The target is a probable GntR-family transcriptional regulator from Alphaproteobacteria.

Target sequence: MTLSNRSTIVAPIEVATFPKYVEALDIAQRMNTRLAAALRTEADLKIIAKRLKSFEAAVRTGNHLAMSEANKEFHMAIAHAGKNQYLASFYEKLLSQGQRMLHLHFEYLERTHEGYLLTDEHTLMLDAIRDKNVDLADELAHAHTRQFQDNFINFMRENYTTDVALGPLRAAE

Starting minibinder sequence: MSEEEFRKLSRTDQIIIRFIRMAVRLALAAFVEDYGVLVRLSPEARDLLIRYLEEELPSASPRRRRVIRRAIRRLRRRRR

All structures and outcomes here are computed predictions, untested by experiment.

## Position 40

Can you help me understand how R40S affects the starting binder's recognition of the target?

Prediction: Recognition suffers. R40, on binder helix 4, lies against target D135 and forms a salt bridge with it. Serine is short and uncharged, so losing that pairing probably explains why the variant cannot be placed confidently on the target. The swap is dropped.

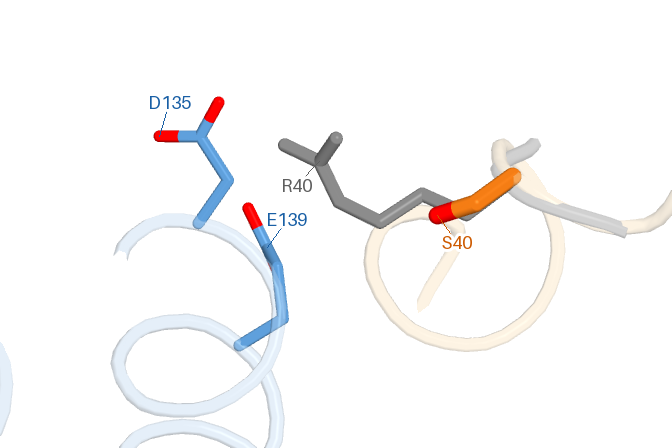
R40S overlaid on the earlier pose, with the old side chain gray, the new one orange, and target D135 and E139 blue. These views use one predicted model apiece and draw its polar contacts as dashes; a bond that most other predictions lack is treated as absent in the text.

## Positions 36 and 63

What impact does G36Y+R63L have on the starting design's binding strength?

Prediction: Binding strength decreases. Binder G36 only grazes target E139, while binder R63 hydrogen-bonds to target Y108. A bulky tyrosine may crowd helix 4, and leucine's side chain cannot hydrogen-bond, but there is no reliable pose and the effects are not separated.

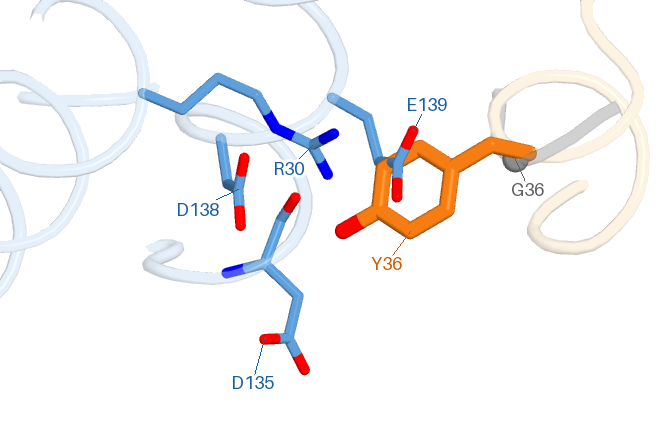
G36Y overlaid on the earlier pose, near target R30, D135, D138 and E139.

## Positions 11, 26 and 40

In which direction does R11H+L26I+R40K move binding from the start?

Prediction: Downward; binding deteriorates. Originally, binder R11 forms salt bridges with target D127 and D131, binder L26 rests on target L117, and binder R40 pairs with target D135. The variant's placement is uncertain. Two swaps are conservative, which makes the shorter, mostly neutral histidine a plausible but unproven cause.

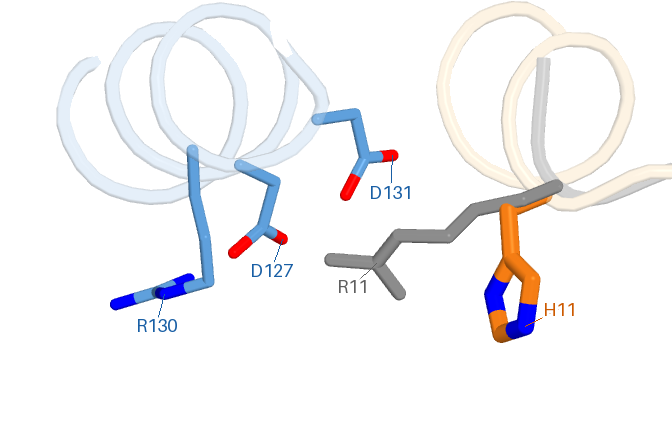
R11H overlaid on the earlier pose, near target D127, R130 and D131.

## Positions 19, 34 and 40

What does F19R+D34K+R40K do to the starting binder's affinity?

Prediction: It lowers it. F19, on binder helix 2, nestles among target E121, L124, L140 and A143, whereas binder loop residue D34 has no steady partner. No dependable pose emerges. Putting a charge into F19's largely nonpolar site is probably costly, though either lysine could contribute.

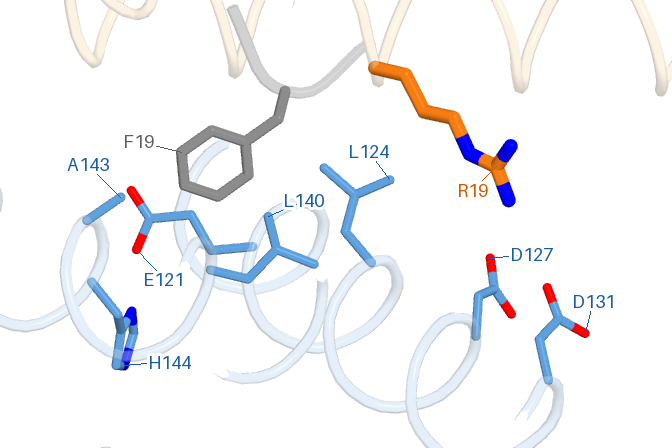
F19R with target residues including E121, L124, L140 and A143.

## Positions 19 and 34

What is the binding consequence of F19I+D34Q in the starting design?

Prediction: Reduced binding. Isoleucine keeps binder position 19 hydrophobic, yet the variant has no convincing placement. The larger ring may be needed to span target L124, L140 and A143, although D34Q clouds that inference. The start remains the best design so far.

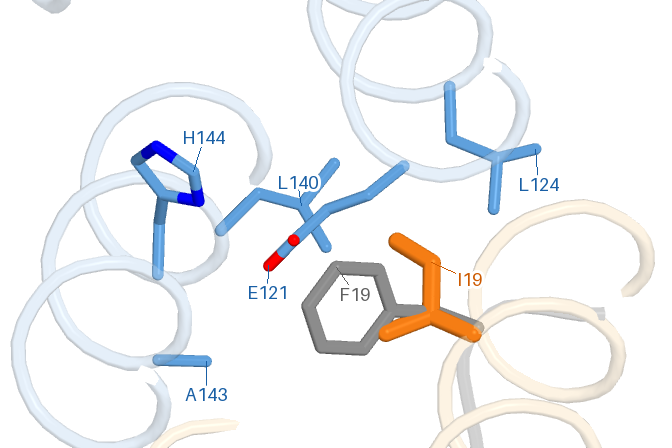
F19I overlaid on the earlier pose, near target E121, L124, L140 and A143.

## Position 26

Could you explain the effect of L26K on recognition of the target?

Prediction: Recognition improves. On binder helix 2, leucine touches target L117; lysine instead touches target L109 and forms a salt bridge with target E121. Its long carbon chain and positive tip seem to suit a spot where nonpolar and acidic residues meet. L26K is carried forward.

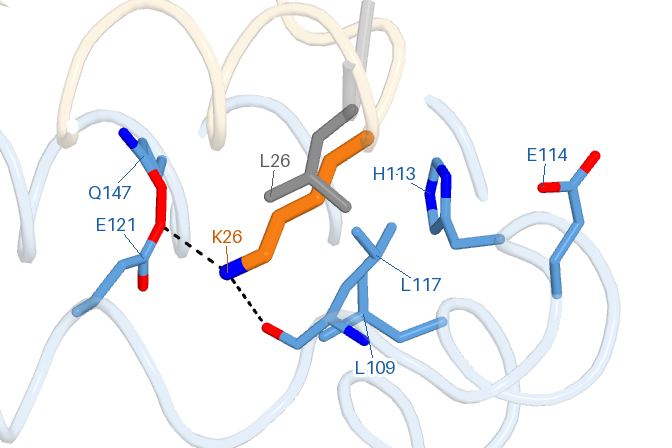
L26K with target residues including L109, L117 and E121.

## Positions 22 and 30

How does adding M22I+A30S affect binding strength?

Prediction: Binding strength increases. Binder M22 lies against target L117 and D120, while I22 meets target D120 and E121. On binder helix 3, A30 simply touches target D150, whereas S30 hydrogen-bonds to it through both backbone and side chain. Either the new packing or the polar bonds could account for the gain, and both swaps are kept.

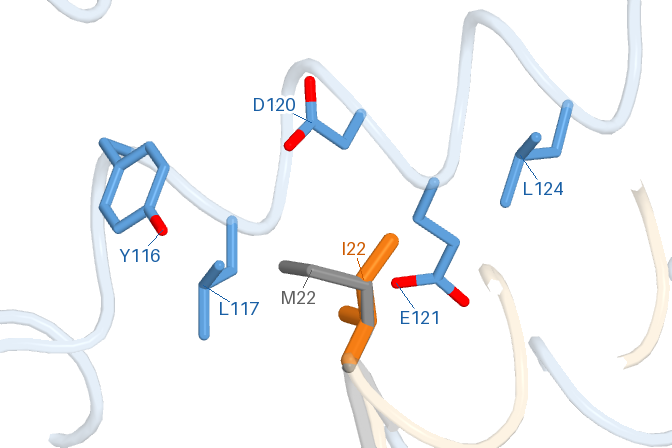
M22I with target Y116, L117, D120, E121 and L124.

## Positions 25, 28 and 37

Which way does binding move when R25E+L28D+V37I is added?

Prediction: Upward; binding improves. Binder R25 only brushes target E114 and Y116, but E25 hydrogen-bonds to that tyrosine and rests on target L117. In a binder loop, L28 touches target Q147 and N151; D28 hydrogen-bonds to Q147, though it sits near the like charge of target D150. Binder I37 merely skims target E139 and L140, where valine packed against E139.

Elsewhere, binder R11 loses its packing against target D127, binder S30 a hydrogen bond to target D150, and binder R63 a salt bridge to target E158. The new contacts may outweigh these losses. All three swaps join the best design so far.

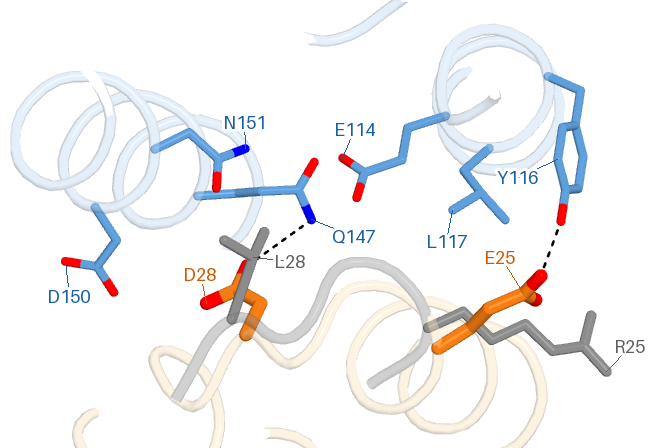
L28D and R25E with target Y116, L117, Q147 and D150.

## Positions 11, 25 and 40

What does R11E+E25D+R40E do to affinity?

Prediction: It lowers it sharply. The binder arginines that pair with target D127, D131 and D135 become acids, which probably repel those partners. Shortening binder E25 may also compromise its bond to target Y116. No trustworthy pose results, and the variant is discarded.

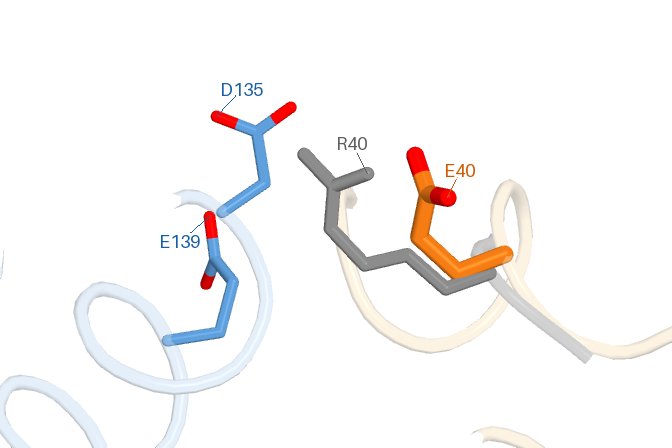
R40E overlaid on the earlier pose, near target D135 and E139.

## Positions 11 and 18

How would you summarise the binding consequence of R11S+R18A?

Prediction: Greatly reduced binding. Beforehand, binder R11 pairs with target D127 and D131, and binder R18 lies on target L124. The variant docks differently, with S11 hydrogen-bonding to target Q149 and A18 touching target I153. This suggests that one or both arginines help position helix 2, and both stay.

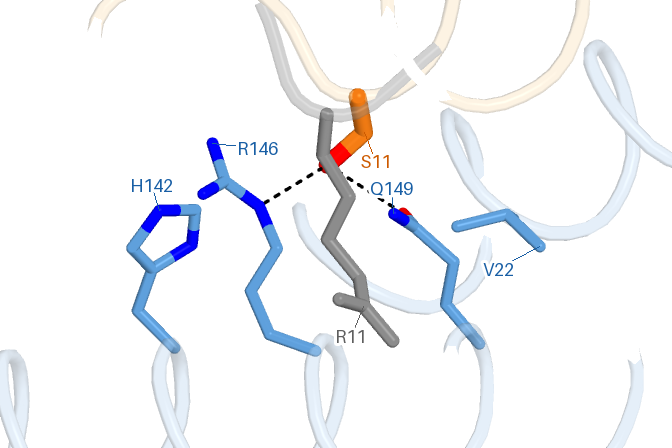
R11S with the old binder overlaid on the new pose, near target V22, H142, R146 and Q149.

## Position 40

Can you help me understand what R40H means for recognition?

Prediction: Recognition suffers badly. Binder R40 packs against target D135 and E139 and forms a salt bridge with D135; histidine hardly reaches either. Contacts appear elsewhere, including a salt bridge from binder R18 to target D127, but apparently cannot compensate. As with R40S, length and positive charge seem to matter, so R40 remains.

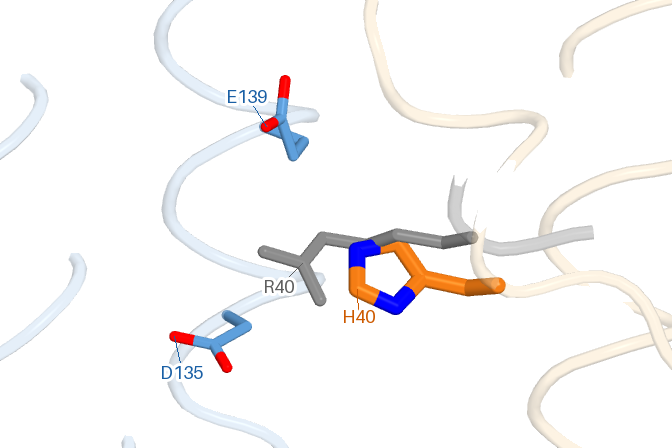
R40H with target D135 and E139.

## Positions 15 and 26

What is the impact of I15G+K26E on binding strength?

Prediction: Binding strength decreases steeply. Binder I15 fits against target L124, D127 and L136, while binder K26 pairs with target E121. Glycine removes the hydrophobic side chain and may loosen helix 2, and glutamate would face another acid. Either could explain the lack of a reliable pose, and neither is kept.

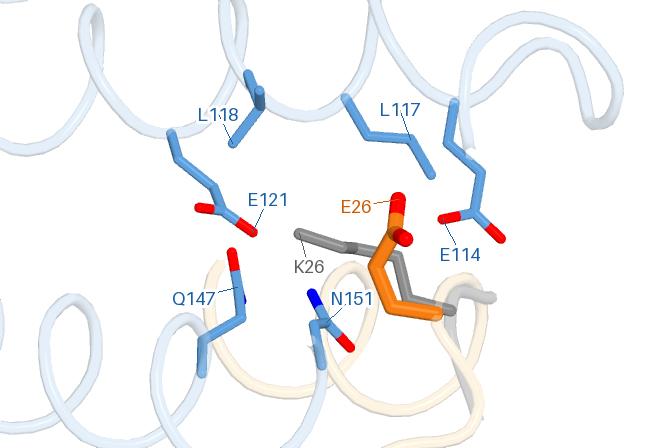
K26E overlaid on the earlier pose, near target L117, E121 and Q147.

## Position 36

In which direction, if any, does G36P shift binding?

Prediction: Downward; binding deteriorates greatly. Glycine and proline alike only graze target E139. Binder D28 loses its hydrogen bond to target Q147, while binder R18 and F31 gain contacts, so the contacts do not explain so large a drop. Proline may strain binder helix 4, and G36 is retained.

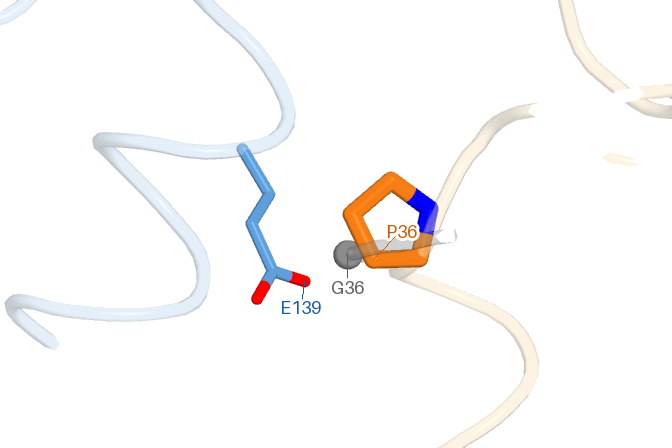
G36P with target E139.

## Position 11

What does R11E alone do to the binder's affinity?

Prediction: It lowers it substantially. An acid replaces the binder arginine that bridges to target D127 and D131, and the complex can no longer be modelled with confidence. This reversal is damaging by itself, most likely because attraction becomes repulsion. The best design so far is unchanged.

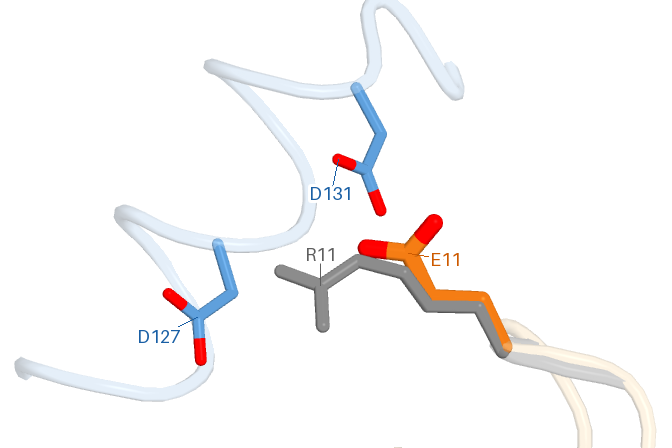
R11E overlaid on the earlier pose, near target D127 and D131.

## Positions 18 and 28

What, in short, does R18P+D28T mean for binding?

Prediction: Much reduced binding. Binder R18 rests on target L124, and binder D28 hydrogen-bonds to target Q147. Threonine removes a negative charge near target D150, but proline within helix 2 could distort the main binding helix. With the pose uncertain, the cause remains a guess. Both swaps are dropped.

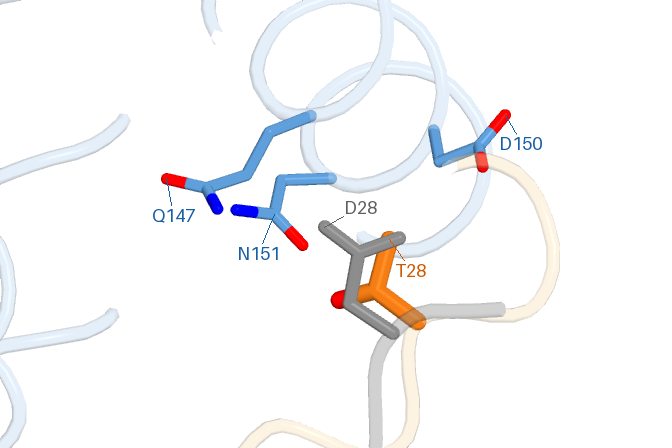
D28T overlaid on the earlier pose, near target Q147, D150 and N151.

## Positions 12 and 22

Could you tell me how T12R+I22T affects recognition?

Prediction: Recognition suffers severely. Binder T12 hydrogen-bonds to target N133, and binder I22 now touches target L117, D120 and E121. Arginine may be too long for the first role, and threonine too small and polar for the second. The variant has no dependable placement and is set aside.

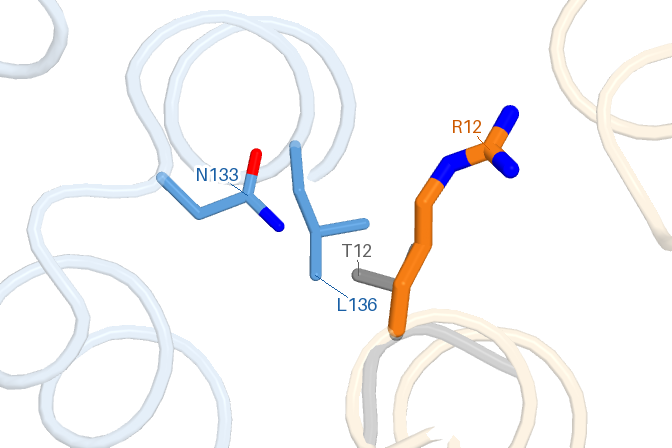
T12R overlaid on the earlier pose, near target N133 and L136.

## Positions 23 and 31

What impact does A23G+F31Y have on binding strength?

Prediction: Binding strength increases. Binder position 23 has no steady target contact before or after. F31, on binder helix 3, also has none at this stage, but Y31 packs against target E121 and Q147 and hydrogen-bonds to both. Binder R18 gains a salt bridge with target D127, and binder I37 settles against target L140.

Meanwhile, binder K26 loses its bridge to target E121, and binder D28 loses both its bond to target Q147 and its unfavorable closeness to target D150. Tyrosine's hydroxyl is a plausible source of the gain, though A23G is not tested separately. Both swaps are kept.

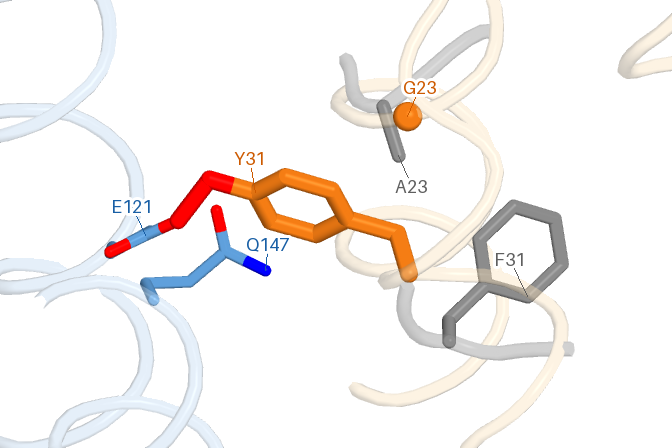
F31Y and A23G with the old binder overlaid on the new pose, near target E121 and Q147.

## What does this target want from a binder?

The best design overall carries M22I+A23G+R25E+L26K+L28D+A30S+F31Y+V37I. It is predicted to bind far better than the start, with a confidently modelled interface.

Final sequence: MSEEEFRKLSRTDQIIIRFIRIGVEKADASYVEDYGILVRLSPEARDLLIRYLEEELPSASPRRRRVIRRAIRRLRRRRR

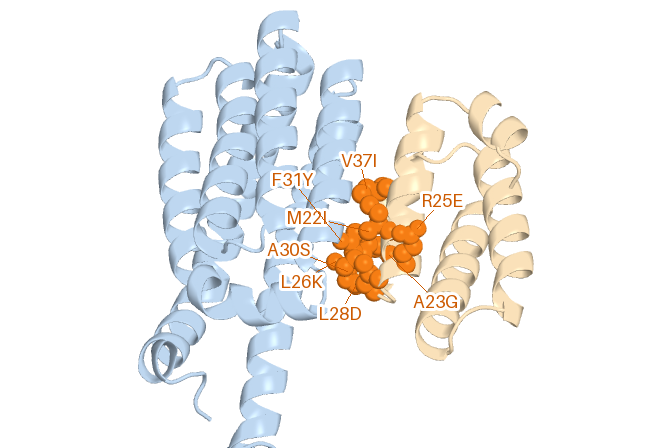
The final complex, with the target pale blue, the binder pale orange and side chains that differ from the start as orange spheres.

The predictions favor a hydrophobic centre bordered by positive charge. Binder I15, I16 and F19 on helix 2, helped by I37, cover the patch formed by target L124, L136, L140 and A143. Around it, binder arginines 11, 18 and 40 pair with target D131, D127 and D135 respectively, and the small, polar binder T12 bonds to target N133.

Near target L117, E121 and Q147, the predictions favor lysine at binder position 26, although its salt bridge does not persist. Isoleucine at 22 and a hydrogen-bonding tyrosine at 31 also appear to suit this region, but each arrives with another swap.

The predictions argue against an acid at binder position 11, serine or histidine at 40, and proline at 36. Less directly, combined swaps caution against replacing binder F19, stripping the side chain from position 15, or placing proline at 18 or an acid at 26 or 40.